# Mutating a minibinder against carboxymuconolactone decarboxylase

The target was a bacterial carboxymuconolactone decarboxylase, possibly just one domain of it, and the binder was a helical miniprotein of 70 residues.

Target sequence: MDNERFERGCKKLSEVDGQVGEEVVAPLGDLGKYIVEFAFGDIYSREGLSLREREIATIAMLASRSGVEPQLRVHIKAGFNVGLSKEEIEEIIIQTVPYSGFPTAINALNVLKEF

Starting binder: SLVEDYRRQILEVAARGLYKEKGERLSRIAEDLVREIREQQMPEAEARNRLRYLLERVQMQAKIQAEENQ

Predicted complex (target, then binder):
Amino acid sequence: MDNERFERGCKKLSEVDGQVGEEVVAPLGDLGKYIVEFAFGDIYSREGLSLREREIATIAMLASRSGVEPQLRVHIKAGFNVGLSKEEIEEIIIQTVPYSGFPTAINALNVLKEF
Amino acid sequence: SLVEDYRRQILEVAARGLYKEKGERLSRIAEDLVREIREQQMPEAEARNRLRYLLERVQMQAKIQAEENQ
Repeated sequence: MDNERFERGCKKLSEVDGQVGEEVVAPLGDLGKYIVEFAFGDIYSREGLSLREREIATIAMLASRSGVEPQLRVHIKAGFNVGLSKEEIEEIIIQTVPYSGFPTAINALNVLKEF
Repeated sequence: SLVEDYRRQILEVAARGLYKEKGERLSRIAEDLVREIREQQMPEAEARNRLRYLLERVQMQAKIQAEENQ
């Protein structure tokens, strides 16, 4: 069986998230496999953006939504792993305000304060 | 039992095939999953799906680490 996407996804997950992402996806069964293969094996493995740039985009998207604080925490840690500073992550959250508004930005900033 | 057989396999690969810290982390995840399966009386199909994937994940990680050491 061709495990190329799974293997590539596992390697990419480690590169992006270090050890934390493993704890989140490992017990999820098929959903965990889909995350590893598609999100990391396919999307995060595309050329065109560095992993740093992909985490900037990902944090912005998560900061713009309600109810995803666990995923935002995971991706803030991933941001540090790929070279973002806490100050840069605050700038990412501020950048979301013109299009997503203050309430979600305030909530995301409160999550960032935990670090 | 099915759950105990998976638990044993996962822990063995994690202990023998992974660096200590990652092996301990994946072993803790396996023990937590087994506890969840038992406490929630998780349906067998769901428990099998989660345990099977965790075993696949641990085995792939061991493969990756073995390749890094060559």

The site lay near the target's N-terminus and was helical apart from a short loop from Pro27 to Gly29. It combined nonpolar surface, including Phe6, Cys10 and Ala26, with the charged Glu7, Lys11, Glu22, Glu23, Asp30 and Lys33. The binder met it with its second and third helices.

Structures and outcomes alike were computed, not measured, with each effect judged by comparing how the modelled interfaces scored. A script made each variant from the best design so far, the incumbent, against which it was then assessed. All mutations were in the binder.

1. K63E left predicted affinity about the same. The binder's Lys63, on helix 3, had formed a salt bridge with the target's Glu7, whereas the glutamate found no lasting partner. That bridge apparently contributed little, as is common for ion pairs exposed to water. The starting design remained the incumbent.

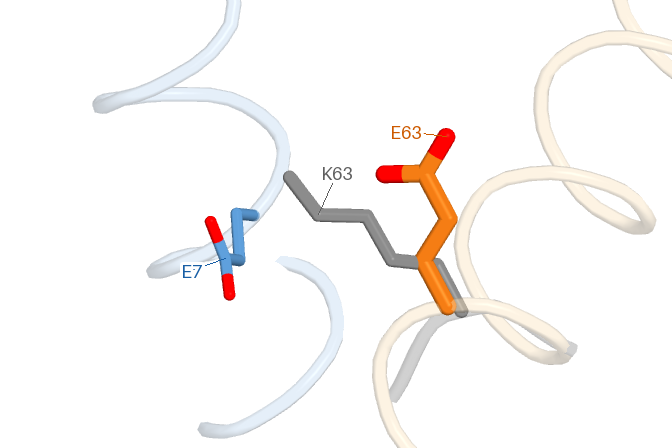
K63E beside the target's Glu7, with the old side chain in gray, the new one in orange and the target residue in blue. These views use one predicted model apiece and draw its polar contacts as dashes; the text follows the consensus of the predictions, so the two can differ.

2. L2F with L26F was predicted to improve binding, and both were carried forward. Position 2, on helix 1, made no consistent contact before or after. On helix 2, Phe26 rested against the target's Glu22 as the leucine had, while the binder's Ile29 gained contact with the target's Ala26. Location made L26F the likelier cause, but the two mutations were not separated.

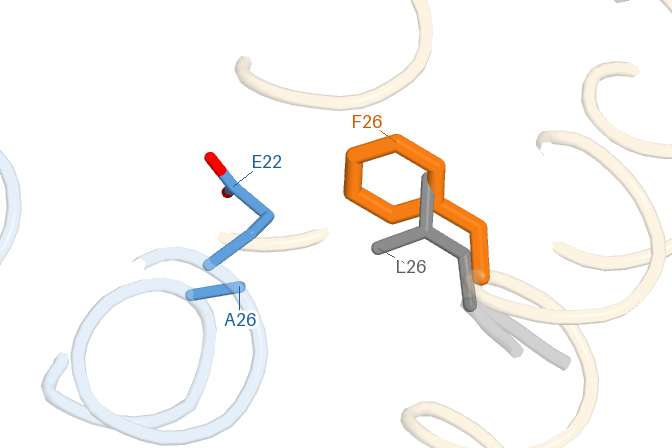
L26F with the target's Glu22 and Ala26.

3. R52M with M60L was far inferior by the score and was dropped. The binder's Arg52 had paired with the target's Asp30, and methionine offered nothing in its place. Met60 had lain across the target's Asn3, Phe6, Glu7 and Cys10, but the shorter, branched leucine only grazed Cys10. The binder also shifted, breaking the bridge from its Glu56 to the target's Lys33. Either helix 3 mutation could have been responsible.

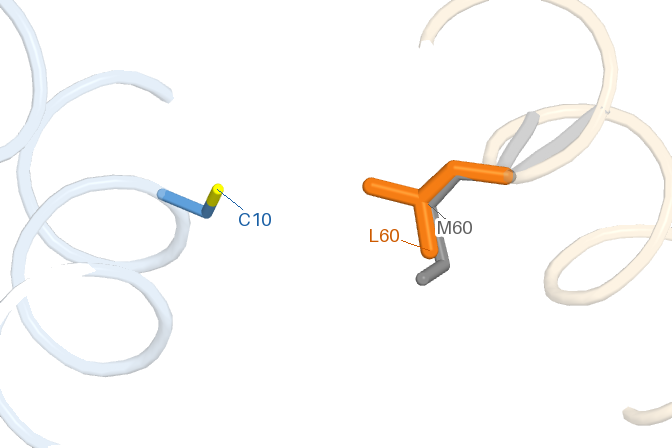
M60L near the target's Cys10, with the old binder superimposed on the new pose.

4. With F26M, predicted affinity decreased, so Phe26 stayed. Methionine only brushed the target's Glu22 and Ala26. Further along helix 2, the binder's Ile29 and Leu33 lost their respective contacts with the target's Ala26 and Pro27. In this background, the rigid ring seemed to seat the helix better than a flexible chain did.

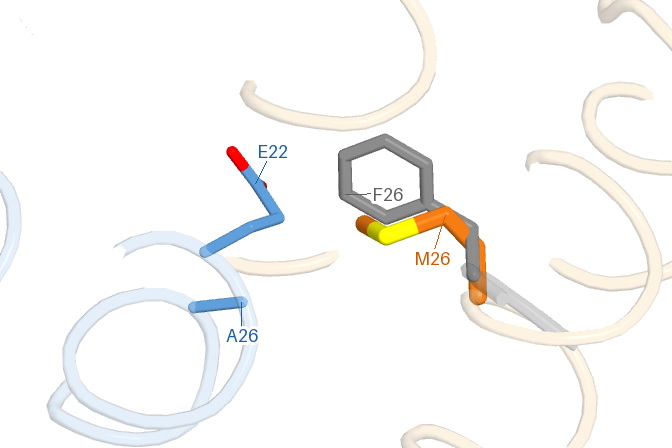
F26M alongside the target's Glu22 and Ala26.

5. F26M combined with Y53V scored about level with the incumbent, which was retained. This time Met26 did pack against the target's Glu22. On helix 3, Tyr53 had covered the target's Phe6, Ala26, Gly29, Gly32 and Lys33, while valine reached only Gly29. A salt bridge also appeared between the binder's Lys22 and the target's Glu22. Since F26M alone had been inferior, valine apparently compensated, suggesting that tyrosine was less valuable than its footprint implied.

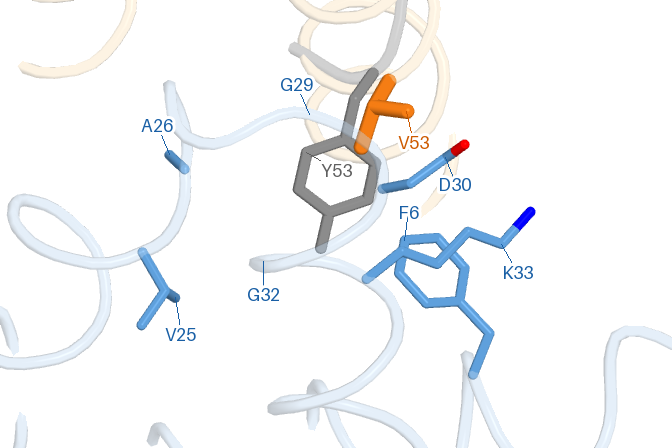
Y53V facing the target's Phe6, Ala26, Gly29, Gly32 and Lys33.

6. E67R made no appreciable difference to predicted binding and was not kept. The binder's Glu67, near the end of helix 3, had sat close to the like-charged Glu7 of the target, and arginine turned that encounter into a salt bridge. However, the binder's Lys63 lost its own bridge to Glu7, so one ion pair may simply have replaced another.

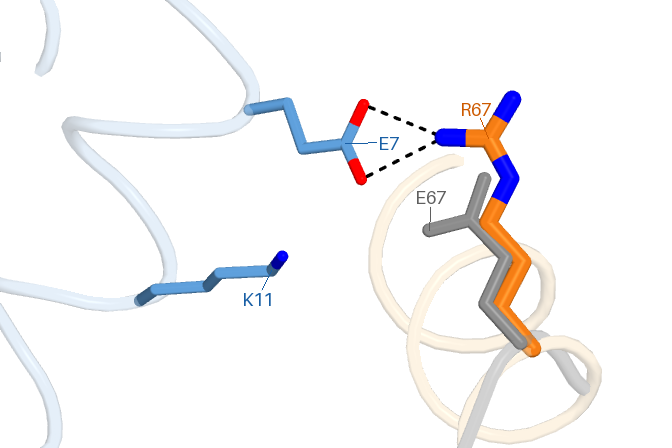
E67R with the target's Glu7 and Lys11.

7. The variant carrying R28Y and R50W was much less likely to bind, by the model, and was discarded. Tyr28, on helix 2, gave up the arginine's salt bridge to the target's Glu23. Trp50, on helix 3, still lay against the target's Pro27, but the binder's Arg57 no longer packed against the target's Glu22. Removing two positive charges beside an acidic stretch was a plausible cause, although neither mutation was tested alone.

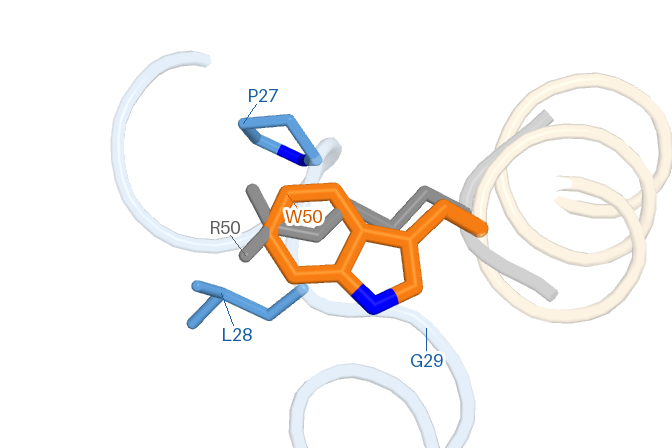
R50W at the target's Pro27, Leu28 and Gly29.

8. I29N with K63L was predicted to impair binding severely, and the incumbent stood. The model could not place this variant reliably, so its contacts were unknown. The binder's Ile29 had packed against the target's Glu23, Ala26 and Pro27, and Lys63 had bridged to the target's Glu7. Because losing that bridge had been harmless in variant 1, suspicion fell on the polar asparagine facing a largely nonpolar patch, though this remained an inference.

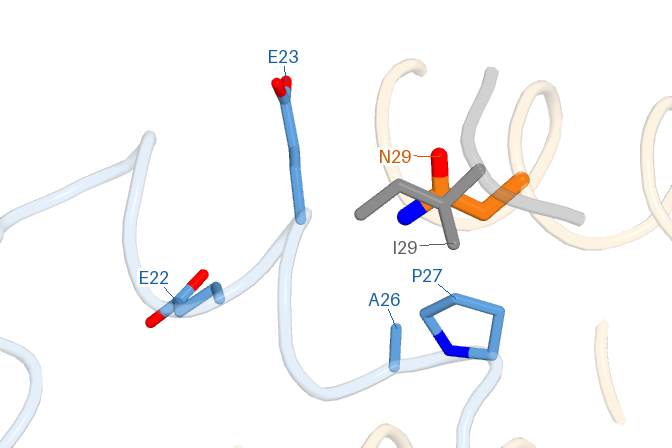
I29N with the target's Glu22, Glu23, Ala26 and Pro27.

9. Predicted affinity decreased sharply with F26D and E56D, and neither was kept. Asp26 lost the ring's contact with the target's Glu22, a residue it would tend to repel. On helix 3, the shortened Asp56 touched the target's Met1 instead of pairing with Lys33. The binder's Leu33 also came away from the target's Pro27. Both mutations removed an interaction, so the cost could not be assigned to one.

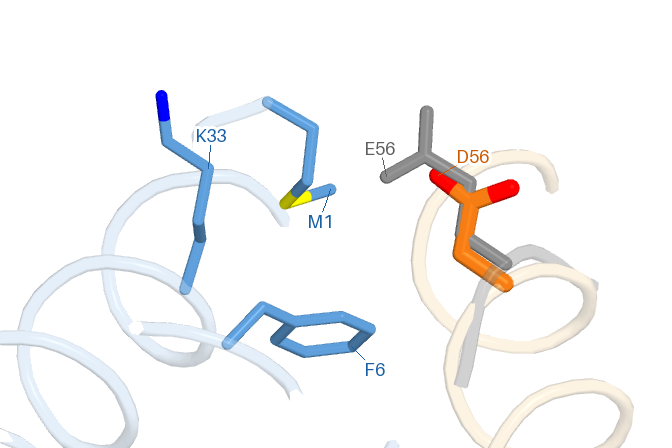
E56D among the target's Met1, Phe6 and Lys33.

10. The R50A variant was predicted to bind more weakly, so Arg50 remained. Alanine still touched the target's Pro27, but the binder's Ile29 and Leu54 both lost contact with the target's Ala26. New packing between the binder's Tyr53 and the target's Val25 did not make up the difference. The long arginine may have helped to position both helices over the loop.

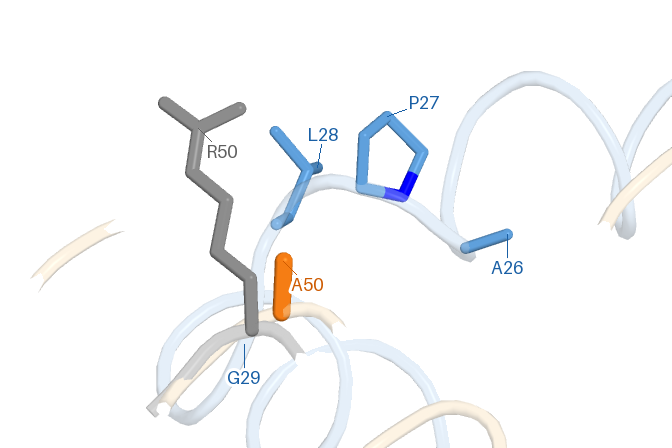
R50A beside the target's Ala26, Pro27, Leu28 and Gly29.

11. R57P with M60R made binding far less likely, by the model, and was rejected. No trustworthy arrangement of the complex emerged. The binder's Arg57 had packed against the target's Phe6, Cys10 and Glu22, forming a salt bridge with the last, while Met60 had covered the adjoining surface. Proline probably disrupted helix 3, and arginine at 60 would have brought charge to a partly nonpolar patch. Either might have sufficed.

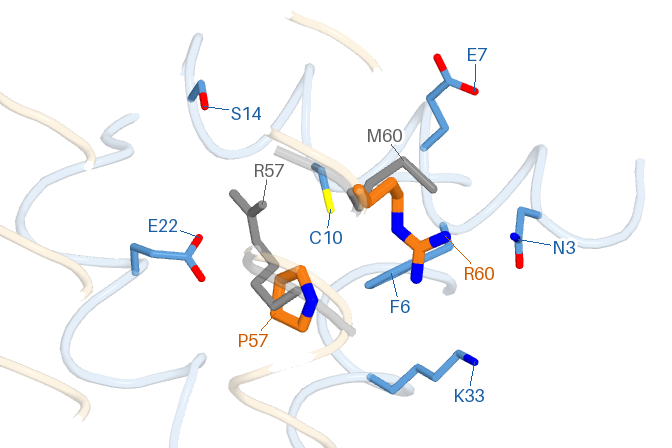
R57P and M60R superimposed on the earlier design's pose, near the target's Phe6, Glu7, Cys10 and Glu22.

12. E21L was inferior by the score and was set aside. The binder's Glu21, on helix 2, had made only glancing contact with the target's Gln19, and leucine made none that persisted. Elsewhere, the binder's Arg50 and Tyr53 actually gained hydrogen bonds to the target's backbone. The contacts did not explain this result.

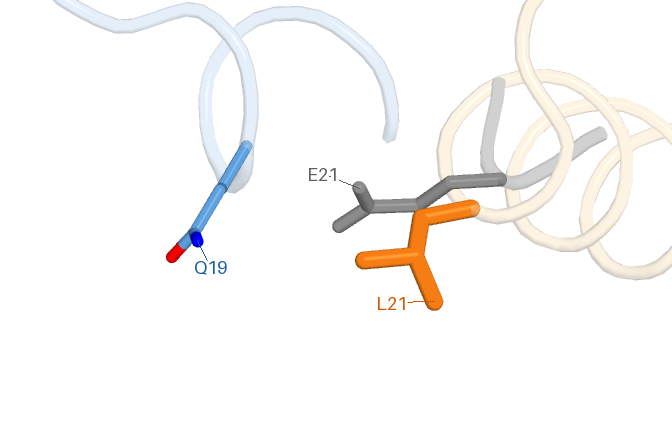
E21L near the target's Gln19.

13. With L54F and R57F, predicted affinity increased, and this variant became the incumbent. Phe54 kept the leucine's contact with the target's Ala26 and added Pro27. Phe57 retained the arginine's packing against the target's Phe6, Cys10 and Glu22 and extended it to Leu13, Val25 and Ala26. The arginine's salt bridge was gone, but the binder's Lys22 now paired with the target's Glu22. Fuller coverage of hydrophobic surface was the likely benefit, though this comparison could not apportion it between the rings.

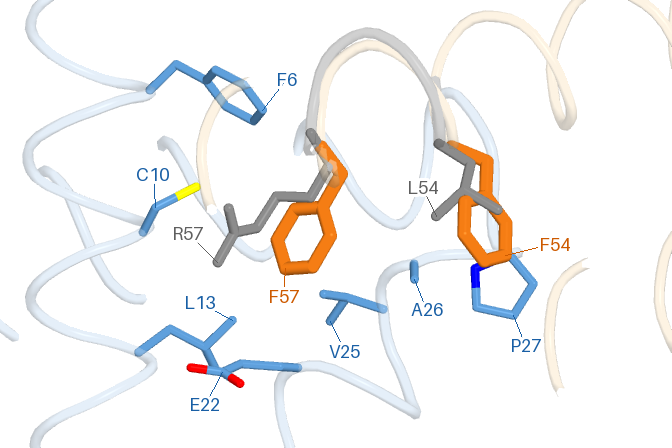
L54F and R57F with the target's Phe6, Cys10, Leu13, Glu22, Val25, Ala26 and Pro27.

14. The Y53F variant was predicted to bind more tightly and took over as incumbent. Removing the hydroxyl cost a hydrogen bond to the backbone of the target's Gly32, yet the ring still covered Phe6, Ala26, Gly29, Gly32 and Lys33. The binder's neighbouring Phe57 now also reached the target's Val36. Perhaps the hydrogen bond had never repaid the cost of stripping water from the hydroxyl, which would also fit the earlier tolerance of valine.

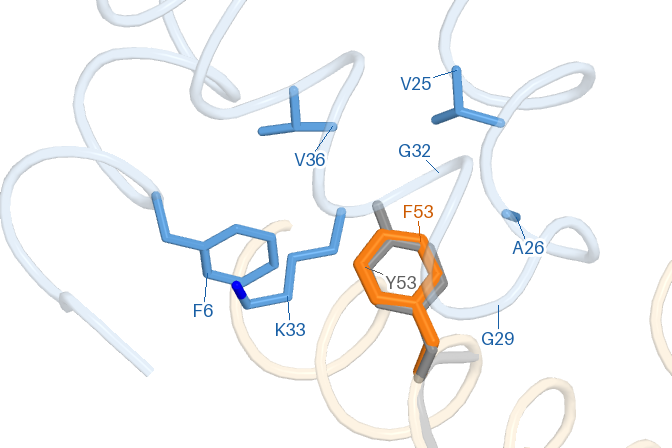
Y53F facing the target's Phe6, Ala26, Gly29, Gly32, Lys33 and Val36.

15. L33W together with F53W was predicted to impair binding and was not adopted. Trp33 touched the target's Pro27, as leucine had. Trp53 traded the target's Ala26 for Val36 and hydrogen-bonded to the backbone of Val25. Around them, the binder's Ile29, Arg50 and Phe57 lost contact with the target's Pro27, Gly29 and Phe6, respectively. One or both of the bulky indoles may have displaced their neighbours.

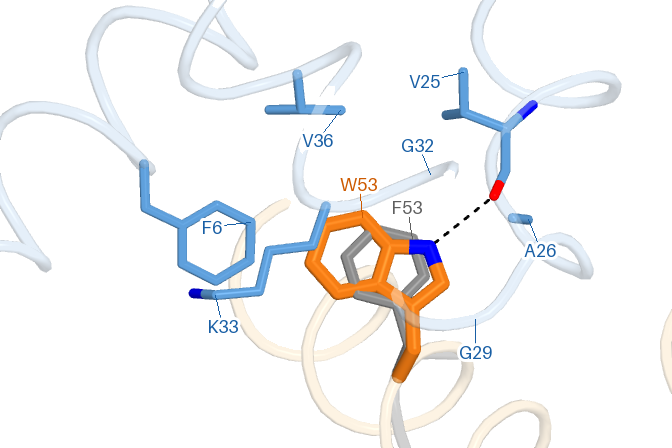
F53W among the target's Phe6, Val25, Ala26, Gly29, Gly32, Lys33 and Val36.

16. E67D was essentially neutral by the score, and Glu67 stayed. The shorter aspartate lost a salt bridge to the target's Lys11 while remaining near the like charge of Glu7. Elsewhere, the binder's Arg25 gained a hydrogen bond to the target's Gln19. As with arginine earlier, the model seemed indifferent to the charge pairing at position 67.

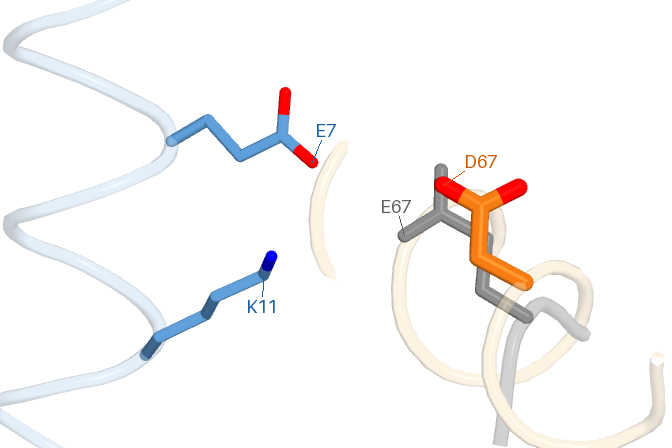
E67D with the target's Glu7 and Lys11.

17. F53S decreased predicted affinity, so the phenylalanine was retained. Serine touched only the target's Gly29, giving up Phe6, Ala26, Gly32 and Lys33. Valine had shown the same small footprint without a penalty, although in another background and against tyrosine. Lost packing was therefore probably only part of the explanation, with serine's polarity also counting against it.

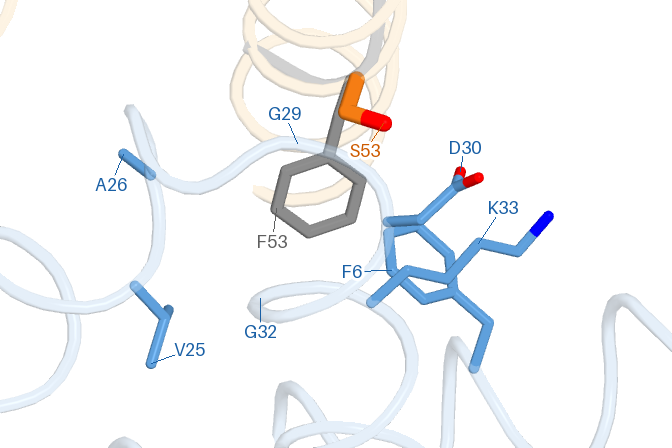
F53S opposite the target's Phe6, Ala26, Gly29, Gly32 and Lys33.

18. The reversion F54L left the design about as likely to bind, by the model, and the incumbent kept Phe54. Leucine held on to the target's Ala26 but not Pro27, and the binder's Phe26, Leu33 and Phe57 also shed some packing, at no evident cost. This pointed to R57F as the main source of the gain in variant 13, with the caveat that position 53 had changed in the meantime.

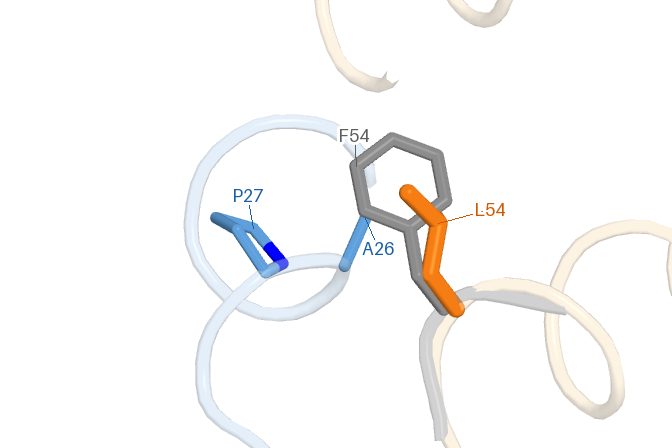
F54L beside the target's Ala26 and Pro27.

19. K63Q produced no clear change in predicted affinity and was not carried forward. Glutamine merely skimmed the target's Glu7, where lysine had formed a salt bridge. The binder's Arg25 and Arg50 also lost packing against the target's Gln19 and Gly29, respectively. In agreement with K63E, the bridge appeared dispensable.

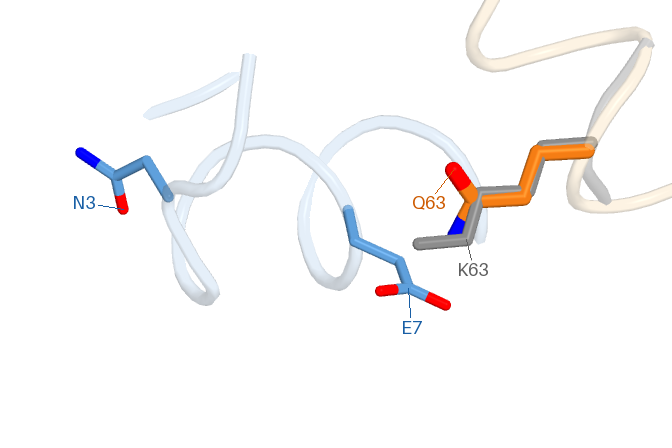
K63Q near the target's Asn3 and Glu7.

The best design overall was variant 14, which carried L2F, L26F, Y53F, L54F and R57F. It was far superior to the starting design by the score, and its interface was predicted with confidence.

Final binder: SFVEDYRRQILEVAARGLYKEKGERFSRIAEDLVREIREQQMPEAEARNRLRFFLEFVQMQAKIQAEENQ

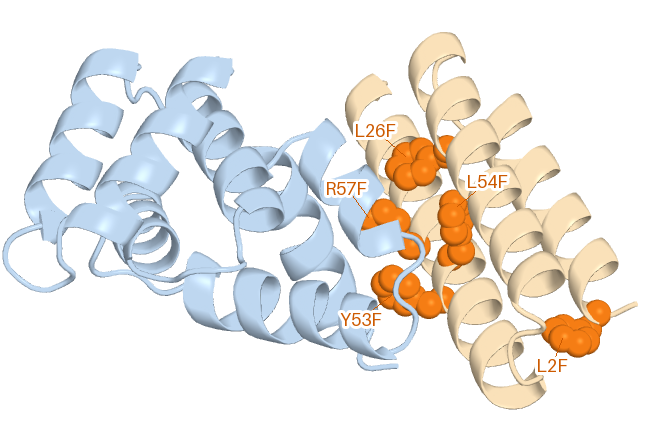
The whole final complex, with the target in pale blue, the binder in pale orange and the side chains that differ from the start as orange spheres.

Taken together, the predictions favored a hydrophobic face on binder helix 3, centred on phenylalanines at 53 and 57. Phe57 spanned the target's Phe6, Cys10, Leu13, Val25, Ala26 and Val36, while Phe53 lay over the target's Gly29 and Gly32 and was preferred to both tyrosine and serine. Position 54 accepted leucine or phenylalanine. On helix 2, the model favored phenylalanine at 26, against the target's Glu22 and Ala26. It also preferred the binder's Arg50 to alanine at the target's loop and, for unclear reasons, the binder's Glu21 to leucine.

The binder's nonpolar Ile29 and Met60 and charged Arg28, Arg52 and Glu56 looked worth preserving, though that evidence came only from paired mutations. With the same reservation, the predictions argued against an acid at 26, a polar residue at 29, proline within helix 3 and tryptophans crowded into the interface. Adjusting the charges at 63 and 67 made little difference. What the predictions favored most was close nonpolar packing across the middle of the site, even at the expense of a salt bridge or a hydrogen bond.